User: The target is the Trk system potassium uptake protein TrkA from Sedimentibacter, possibly a single domain: MKILLVGGHTKLSYLAKLLKSSGHDVTIVNADKQLCEMLSDSHEVFAICGDGTKSSVLESANAAKMDAVIALTGNDASNLIICEISKKQFNIKTTLSIVNNPQNINMFKELGVDKCISAIQIFADFIEQM

The starting binder is a nanobody: EVQLVESGGGLVQPGGSLRLSCAASGFSSISSAPIHWVRRAPGKGEELVARINVYQGTTYYADSVKGRFTISADISKNTAYLQMNSLRVEDTAVYYCARAIPYVDDGVPTDTPHHWGQGTLVTVSS

Predicted complex (target, then binder):
């Protein structure tokens, strides 16, 4: 698959490595110049440095040719914008996102994000099942 | 551990041809970032000669070389090329290849080279 990763921190290299090792093509959009340089140099991924909430940045990353997008920013509103532009403007079939505030999970689902993950909610659920 | 190694420079007469190569090694790929050819003539600053973006399928040439130089890439060899035809004395320079990251701000794309090769000297003289 062709997968677009938008946002994220230094641990993003682990996700990029896992996806590449599974035979996927990975493209990165990230506002952090140093991270973009590191990922482009070390992981053979195409990186665009820019704000992924802007459709022009996503277009420069060939968003219209992507099978999936994963929104990984620390801002839930930004992640929703990324997923909405990806689906509505670029026709990406599969949108995934992290959800930083678990209270937003239902809003992500109602707005058509196909898969969303809150680490906080997952840990809370694990404790509850103990 | 990205390395760019230029080769193919040398002495050539006016009107002659040379092909420069920029071999990338390590885990880098010429398809993962734009490749620039930049030259530095004696007593002059740097001039962007040509650019190829394999990912977007685009090329750029400086007006001074347009129609004479051709940039290309062989992804299977992870190598970019600059074919230089109809060489002139003014083309005498050290030629560098560079790997850059696209930066897009307010819809204006720019490239910033951040890895450079060692350079290869091209001398055009009788």
């Amino acid at each position: 698959m062709k997968i677009l990763l938008v946002g994220g921190h230094t641990k993003l290299s682990y996700l990029a490595k896992l996806l590449k090792s599974s035979g996927h093509d990975v493209t990165i959009v990230n506002a952090d110049k140093q991270l973009c340089e590191m990922l482009s140099d070390s992981h053979e991924v195409f990186a665009i440095c820019g704000d992924g909430t802007k459709s022009s940045v996503l277009e420069s990353a060939n968003a219209a040719k992507m099978d999936a997008v994963i929104a990984l920013t620390g801002n839930d509103a930004s992640n929703l914008i990324i997923c909405e532009i990806s689906k509505k403007q670029f026709n990406i079939k599969t949108t995934l996102s992290i959800v930083n505030n678990p209270q937003n999970i239902n809003m992500f689902k109602e707005l058509g994000v196909d898969k969303c993950i809150s680490a906080i909610q997952i840990f809370a659920d694990f404790i509850e099942q103990m | 551990e990205v390395q760019l190694v230029e080769s193919g420079g040398g002495l050539v007469q006016p009107g002659g041809s040379l092909r420069l190569s920029c071999a990338a090694s390590g885990f880098s790929s010429i398809s993962s970032a734009p490749i620039h050819w930049v030259r530095r003539a004696p007593g002059k600053g740097e001039e962007l000669v040509a650019r190829i973006n394999v990912y977007q399928g685009t090329t750029y040439y400086a007006d001074s070389v347009k129609g004479r130089f051709t940039i290309s890439a062989d992804i299977s060899k992870n190598t970019a090329y600059l074919q230089m035809n109809s060489l002139r004395v003014e083309d005498t320079a050290v030629y560098y290849c560079a790997r850059a990251i696209p930066y897009v701000d307010d819809g204006v794309p720019t490239d910033t080279p951040h890895h450079w090769g060692q350079g290869t000297l091209v001398t055009v003289s009788s």

Where does it sit?

Model: It covers the target's helix around E37 and D41, the loop holding E44, and the strand from V45 to C49. Numbering is sequential along each chain, not by an antibody scheme. All structures and binding outcomes here are computed rather than measured.

User: What does the first trial, F27K in the binder's CDR1, do?

Model: Predicted affinity is about the same, so the parent sequence stays. F27 only grazes the target's D41, S42 and E44, and lysine remains similarly peripheral despite the acids nearby.

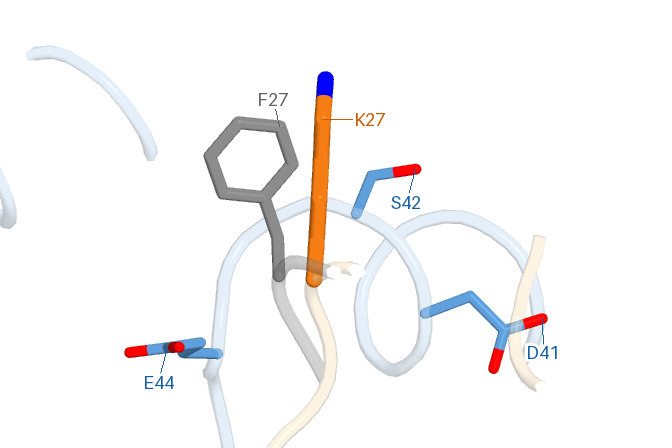
F27K is shown with the old side chain gray, the new one orange, and target residues D41, S42 and E44 blue. These views use one predicted model apiece and draw its polar contacts as dashes; the text goes by what most predictions agree on, which may be fewer bonds.

User: And Y55T, in CDR2?

Model: The modelled interaction gets weaker. Y55 lies against the target's T27, F46, A61 and N62 and hydrogen-bonds to the A61 backbone. Threonine may be too short to replace it, though the variant cannot be placed reliably.

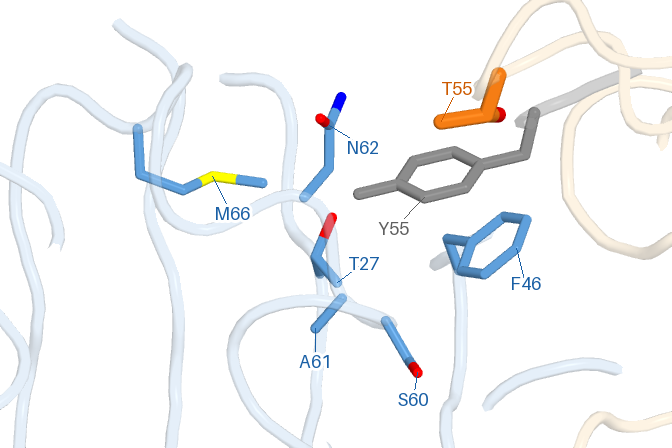
Y55T is shown near target residues T27, F46, A61 and N62.

User: What about H114Y, in CDR3?

Model: It is predicted to boost binding and enters the parent sequence. Like histidine, tyrosine rests on the target's E37 and hydrogen-bonds to D41, but it also packs against D41. The larger ring probably covers this helix better.

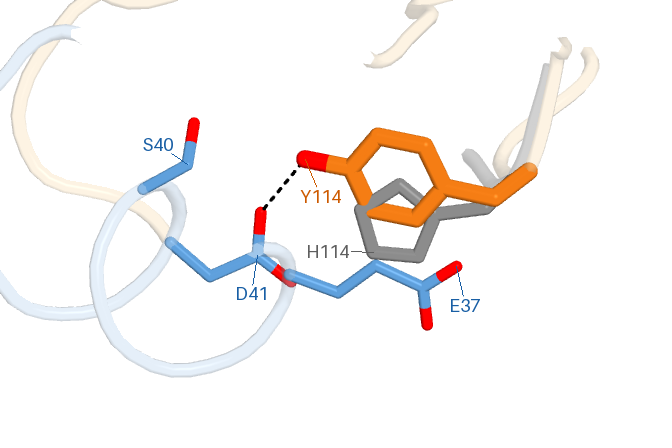
H114Y appears beside target residues E37, S40 and D41.

User: How does Y55S fare?

Model: Predicted affinity is lower, so Y55 stays. Serine still touches the target's F46 but loses tyrosine's packing and hydrogen bond with T27, suggesting that a hydroxyl needs more reach here.

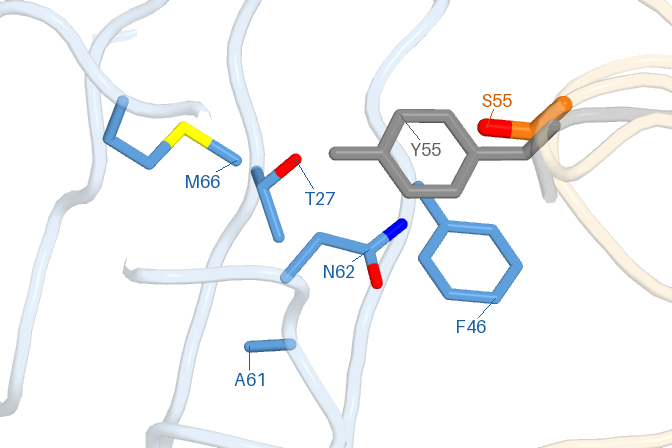
Y55S is drawn with target residues including T27 and F46.

User: And F27H?

Model: The modelled interaction is essentially unchanged, and the edit is dropped. Phenylalanine skims the target's D41, while histidine skims both D41 and E44 without settling against either.

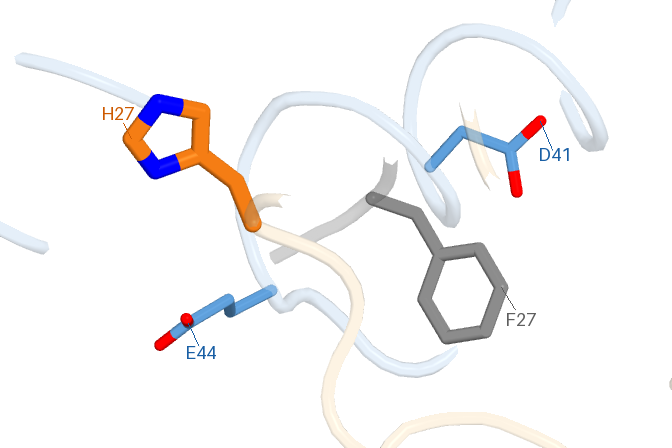
F27H is shown by target residues D41 and E44.

User: What does F27L do?

Model: Predicted affinity is higher, and L27 joins the parent sequence. Leucine packs against the target's D41, which phenylalanine hardly reaches. Its branched shape may fit this spot better than a flat ring.

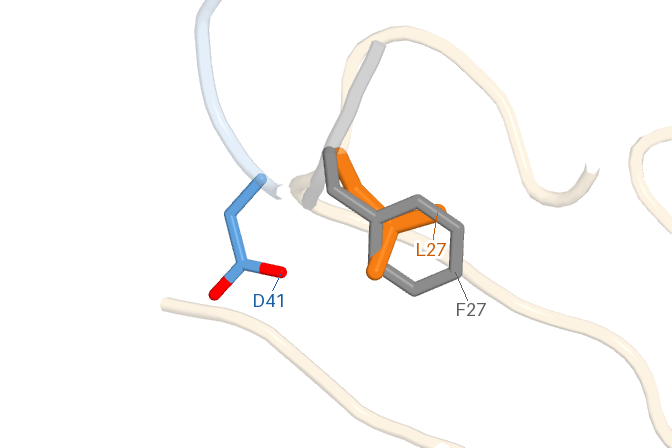
F27L appears next to target residue D41.

User: What about Y103T+Y114H?

Model: The modelled interaction gets much weaker, and neither edit is kept. Threonine retains Y103's contact with the target's C49. Histidine stays on the target's E37 but loses the packing and hydrogen bond with D41. That points toward position 114, although this trial cannot separate the edits.

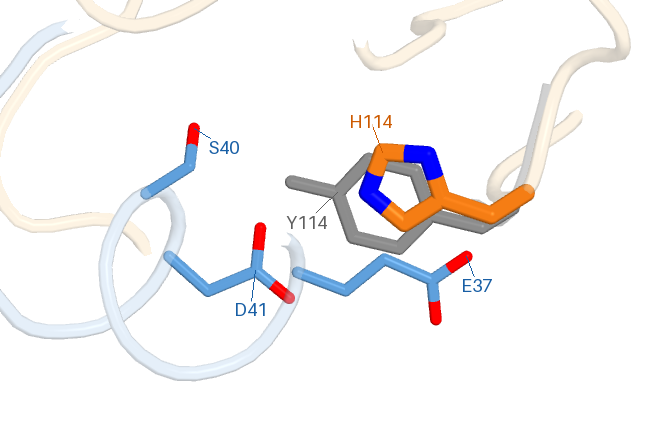
Y114H is drawn with target residues E37, S40 and D41.

User: And V104D, in CDR3?

Model: It is predicted to diminish binding sharply, so V104 stays. Valine makes a backbone-to-backbone hydrogen bond with the target's C49 and leans on V57. The variant has no dependable pose, but putting a charge against that nonpolar neighbour is plausibly costly.

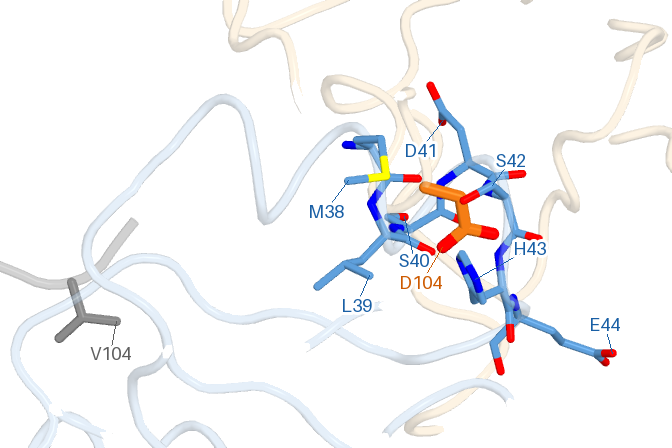
V104D is laid onto the parent sequence's pose, with target residues M38 through E44 drawn.

User: How does Y55H compare?

Model: Predicted affinity holds level, and the parent sequence keeps tyrosine. Both residues hydrogen-bond to the target's T27 and lie against F46. Given the serine and threonine results, an aromatic ring with a polar group seems to suit this position.

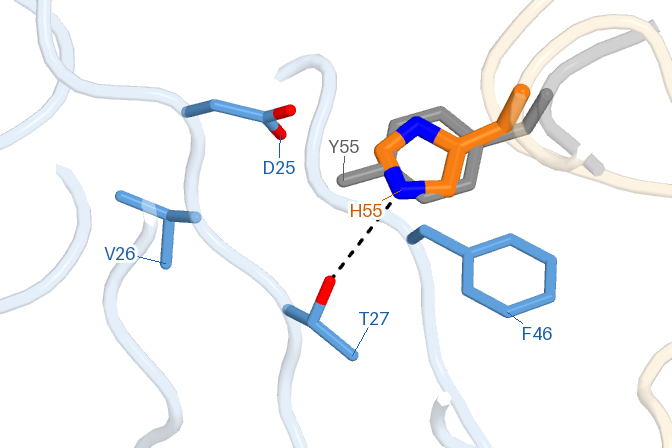
Y55H is shown with target residues D25, V26, T27 and F46.

User: What does S29T do in CDR1?

Model: The modelled interaction gets weaker, so S29 remains. Either residue touches the target's E44, but the binder's L27, S28 and S32 lose contacts with the target's D41, E44 and S40, respectively. The added methyl may shift the loop.

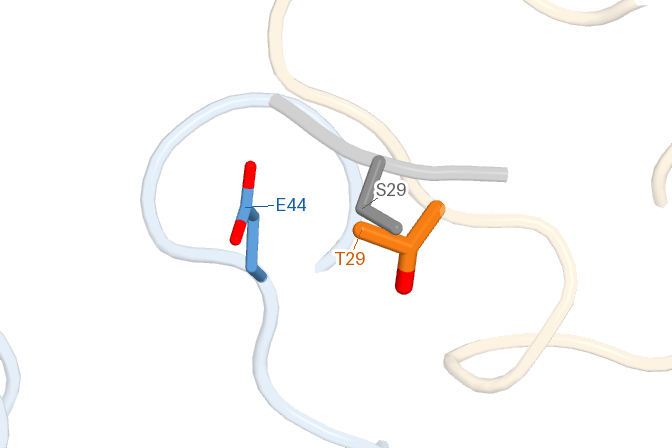
S29T appears beside target residue E44.

User: And S32T+P102I?

Model: Predicted affinity is much higher, and both edits enter the parent sequence. In CDR1, threonine preserves serine's hydrogen bonds to the target's S40 and its contact with E44, and also reaches V45. In CDR3, isoleucine, like proline, sits on the target's F46 and I48 and pairs with the C49 backbone. This trial alone cannot divide the credit.

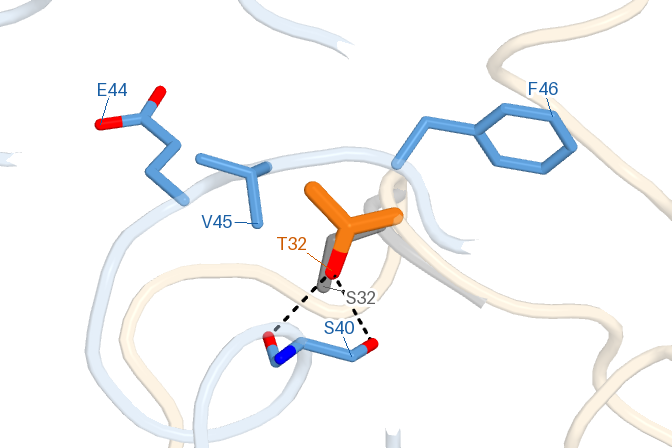
S32T is drawn with target residues S40, E44, V45 and F46.

User: What happens with T32S alone?

Model: This reversal is predicted to diminish binding, so T32 stays. Serine loses the packing against the target's E44 and V45, along with a backbone hydrogen bond to S40. Threonine therefore contributes with I102 present, probably because its methyl adds packing while its hydroxyl still bonds.

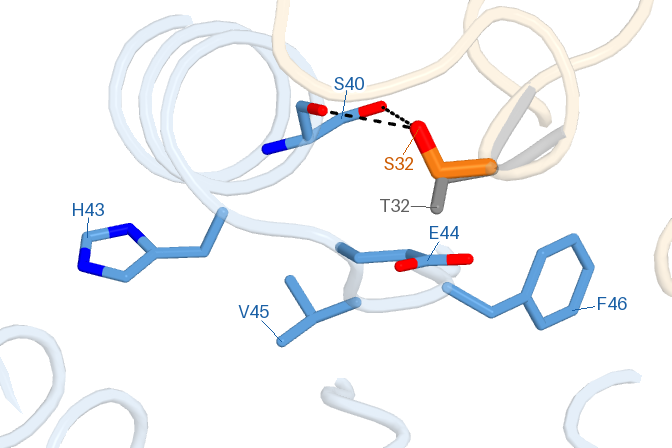
T32S is shown near target residues S40, E44 and V45.

User: What about N53V+H115Y?

Model: Predicted affinity is lower, and both are set aside. In CDR2, valine packs against the target's F46, which asparagine only brushes. In CDR3, tyrosine keeps histidine's hydrogen bond to the target's D41. These contacts do not explain the decline.

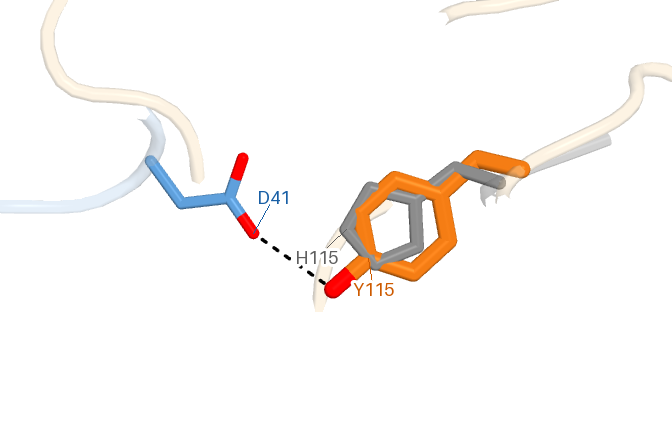
H115Y appears next to target residue D41.

User: And Y114N?

Model: The modelled interaction gets far weaker, so Y114 remains. Asparagine scarcely meets the target's D41, giving up tyrosine's hydrogen bond there and its packing across E37 and D41. The binder's S28 also loses its hold on the target's D41 and S42, and new contacts from the binder's Y103 and H115 do not compensate.

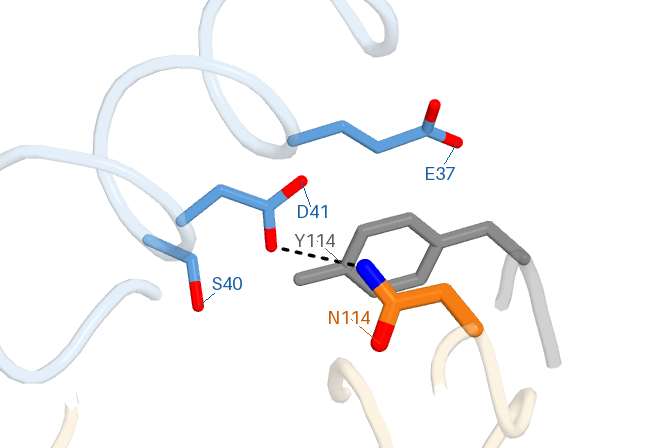
Y114N is drawn with target residues E37, S40 and D41.

User: How does Y114H do by itself?

Model: Predicted affinity is much lower, and tyrosine stays. Histidine keeps the contact with the target's E37 and the hydrogen bond to D41 but no longer packs against D41. The binder's T32 also loses a hydrogen bond to the target's S40. Bonding to D41 seems insufficient without the larger ring, and this edit could account for the Y103T+Y114H result.

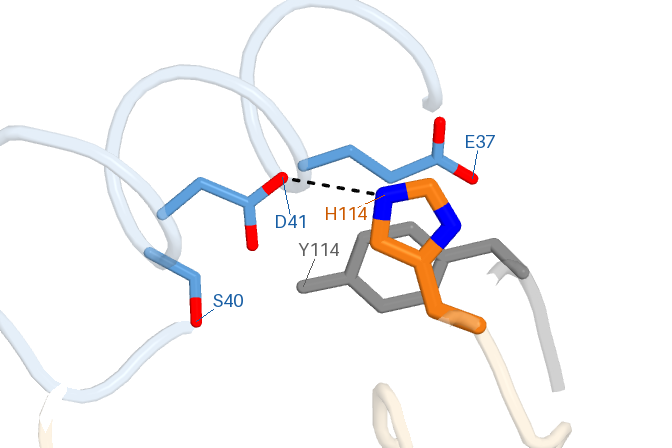
Y114H is shown beside target residues E37, S40 and D41.

User: What does S29Y do?

Model: It is predicted to diminish binding and is not kept. Tyrosine lies against the target's H43 and E44, where serine only grazes E44. However, the binder's S28 loses hydrogen bonds to the target's D41 and E44 backbones and its contact with S42. As with threonine, extra bulk appears to unsettle the neighbouring residues.

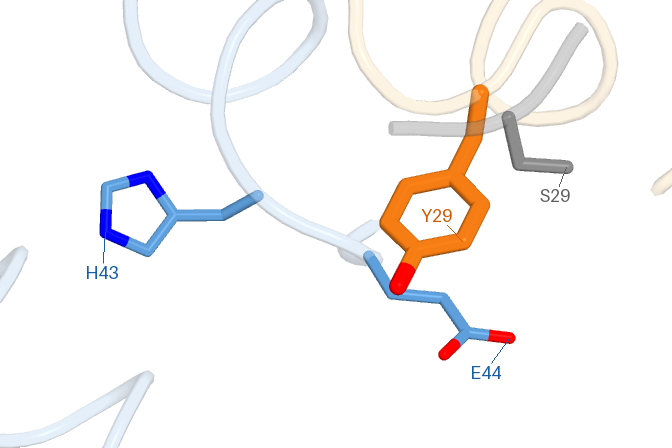
S29Y appears with target residues H43 and E44.

User: And I101W, in CDR3?

Model: The modelled interaction gets much weaker, so I101 stays. Isoleucine nestles among K33, C36 and E37 on the target's helix, whereas tryptophan retains only E37. Its broad, rigid ring is probably too large for the space.

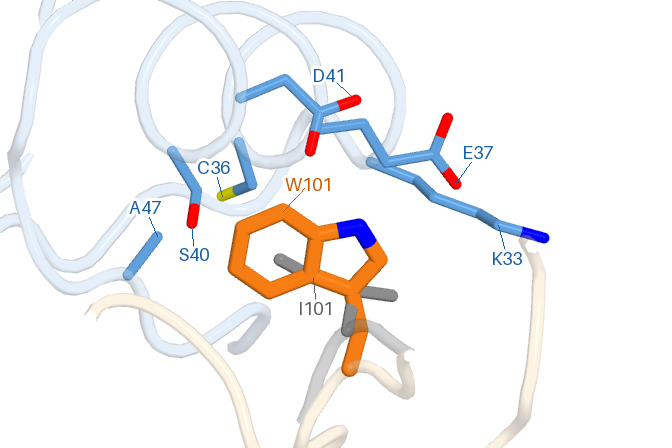
I101W is drawn with target residues including K33, C36 and E37.

User: Which design ranks best overall?

Model: The one carrying F27L+S32T+P102I+H114Y, whose predicted affinity is much higher than the starting design's and whose interface is modelled with confidence.

Its sequence is: EVQLVESGGGLVQPGGSLRLSCAASGLSSISTAPIHWVRRAPGKGEELVARINVYQGTTYYADSVKGRFTISADISKNTAYLQMNSLRVEDTAVYYCARAIIYVDDGVPTDTPYHWGQGTLVTVSS

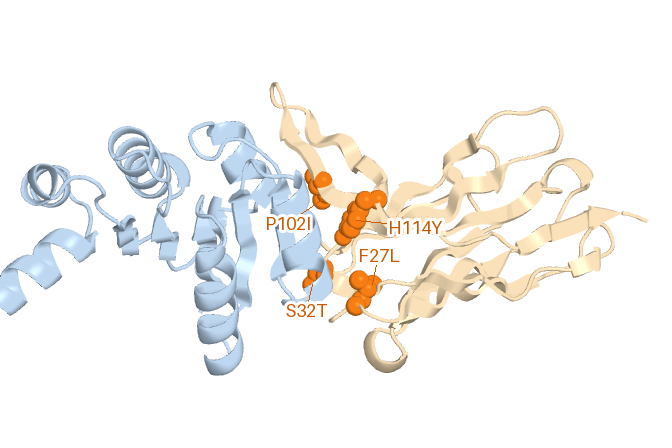
The whole final complex shows the target in pale blue and the binder in pale orange, with side chains that differ from the start as orange spheres.

User: What does this target want from a binder?

Model: The predictions favor close packing along the target's acidic helix, supported by polar bonds. On the binder, that means tyrosine at 114, leucine at 27, isoleucine rather than tryptophan at 101, and threonine at 32 to combine hydrogen bonding with packing. The binder's R99 forms a salt bridge with the target's D41, though no trial tests it.

Along the target's strand, binder positions 102 and 104 pair with the C49 backbone and carry nonpolar side chains, isoleucine and valine in the best design. Binder position 55 favors a polar aromatic, tyrosine or histidine, that reaches the target's T27 and F46.

The predictions argue against aspartate at binder position 104, short side chains at 55, histidine or asparagine at 114, and enlarging S29, where both replacements disturb the contacts of neighbouring S28.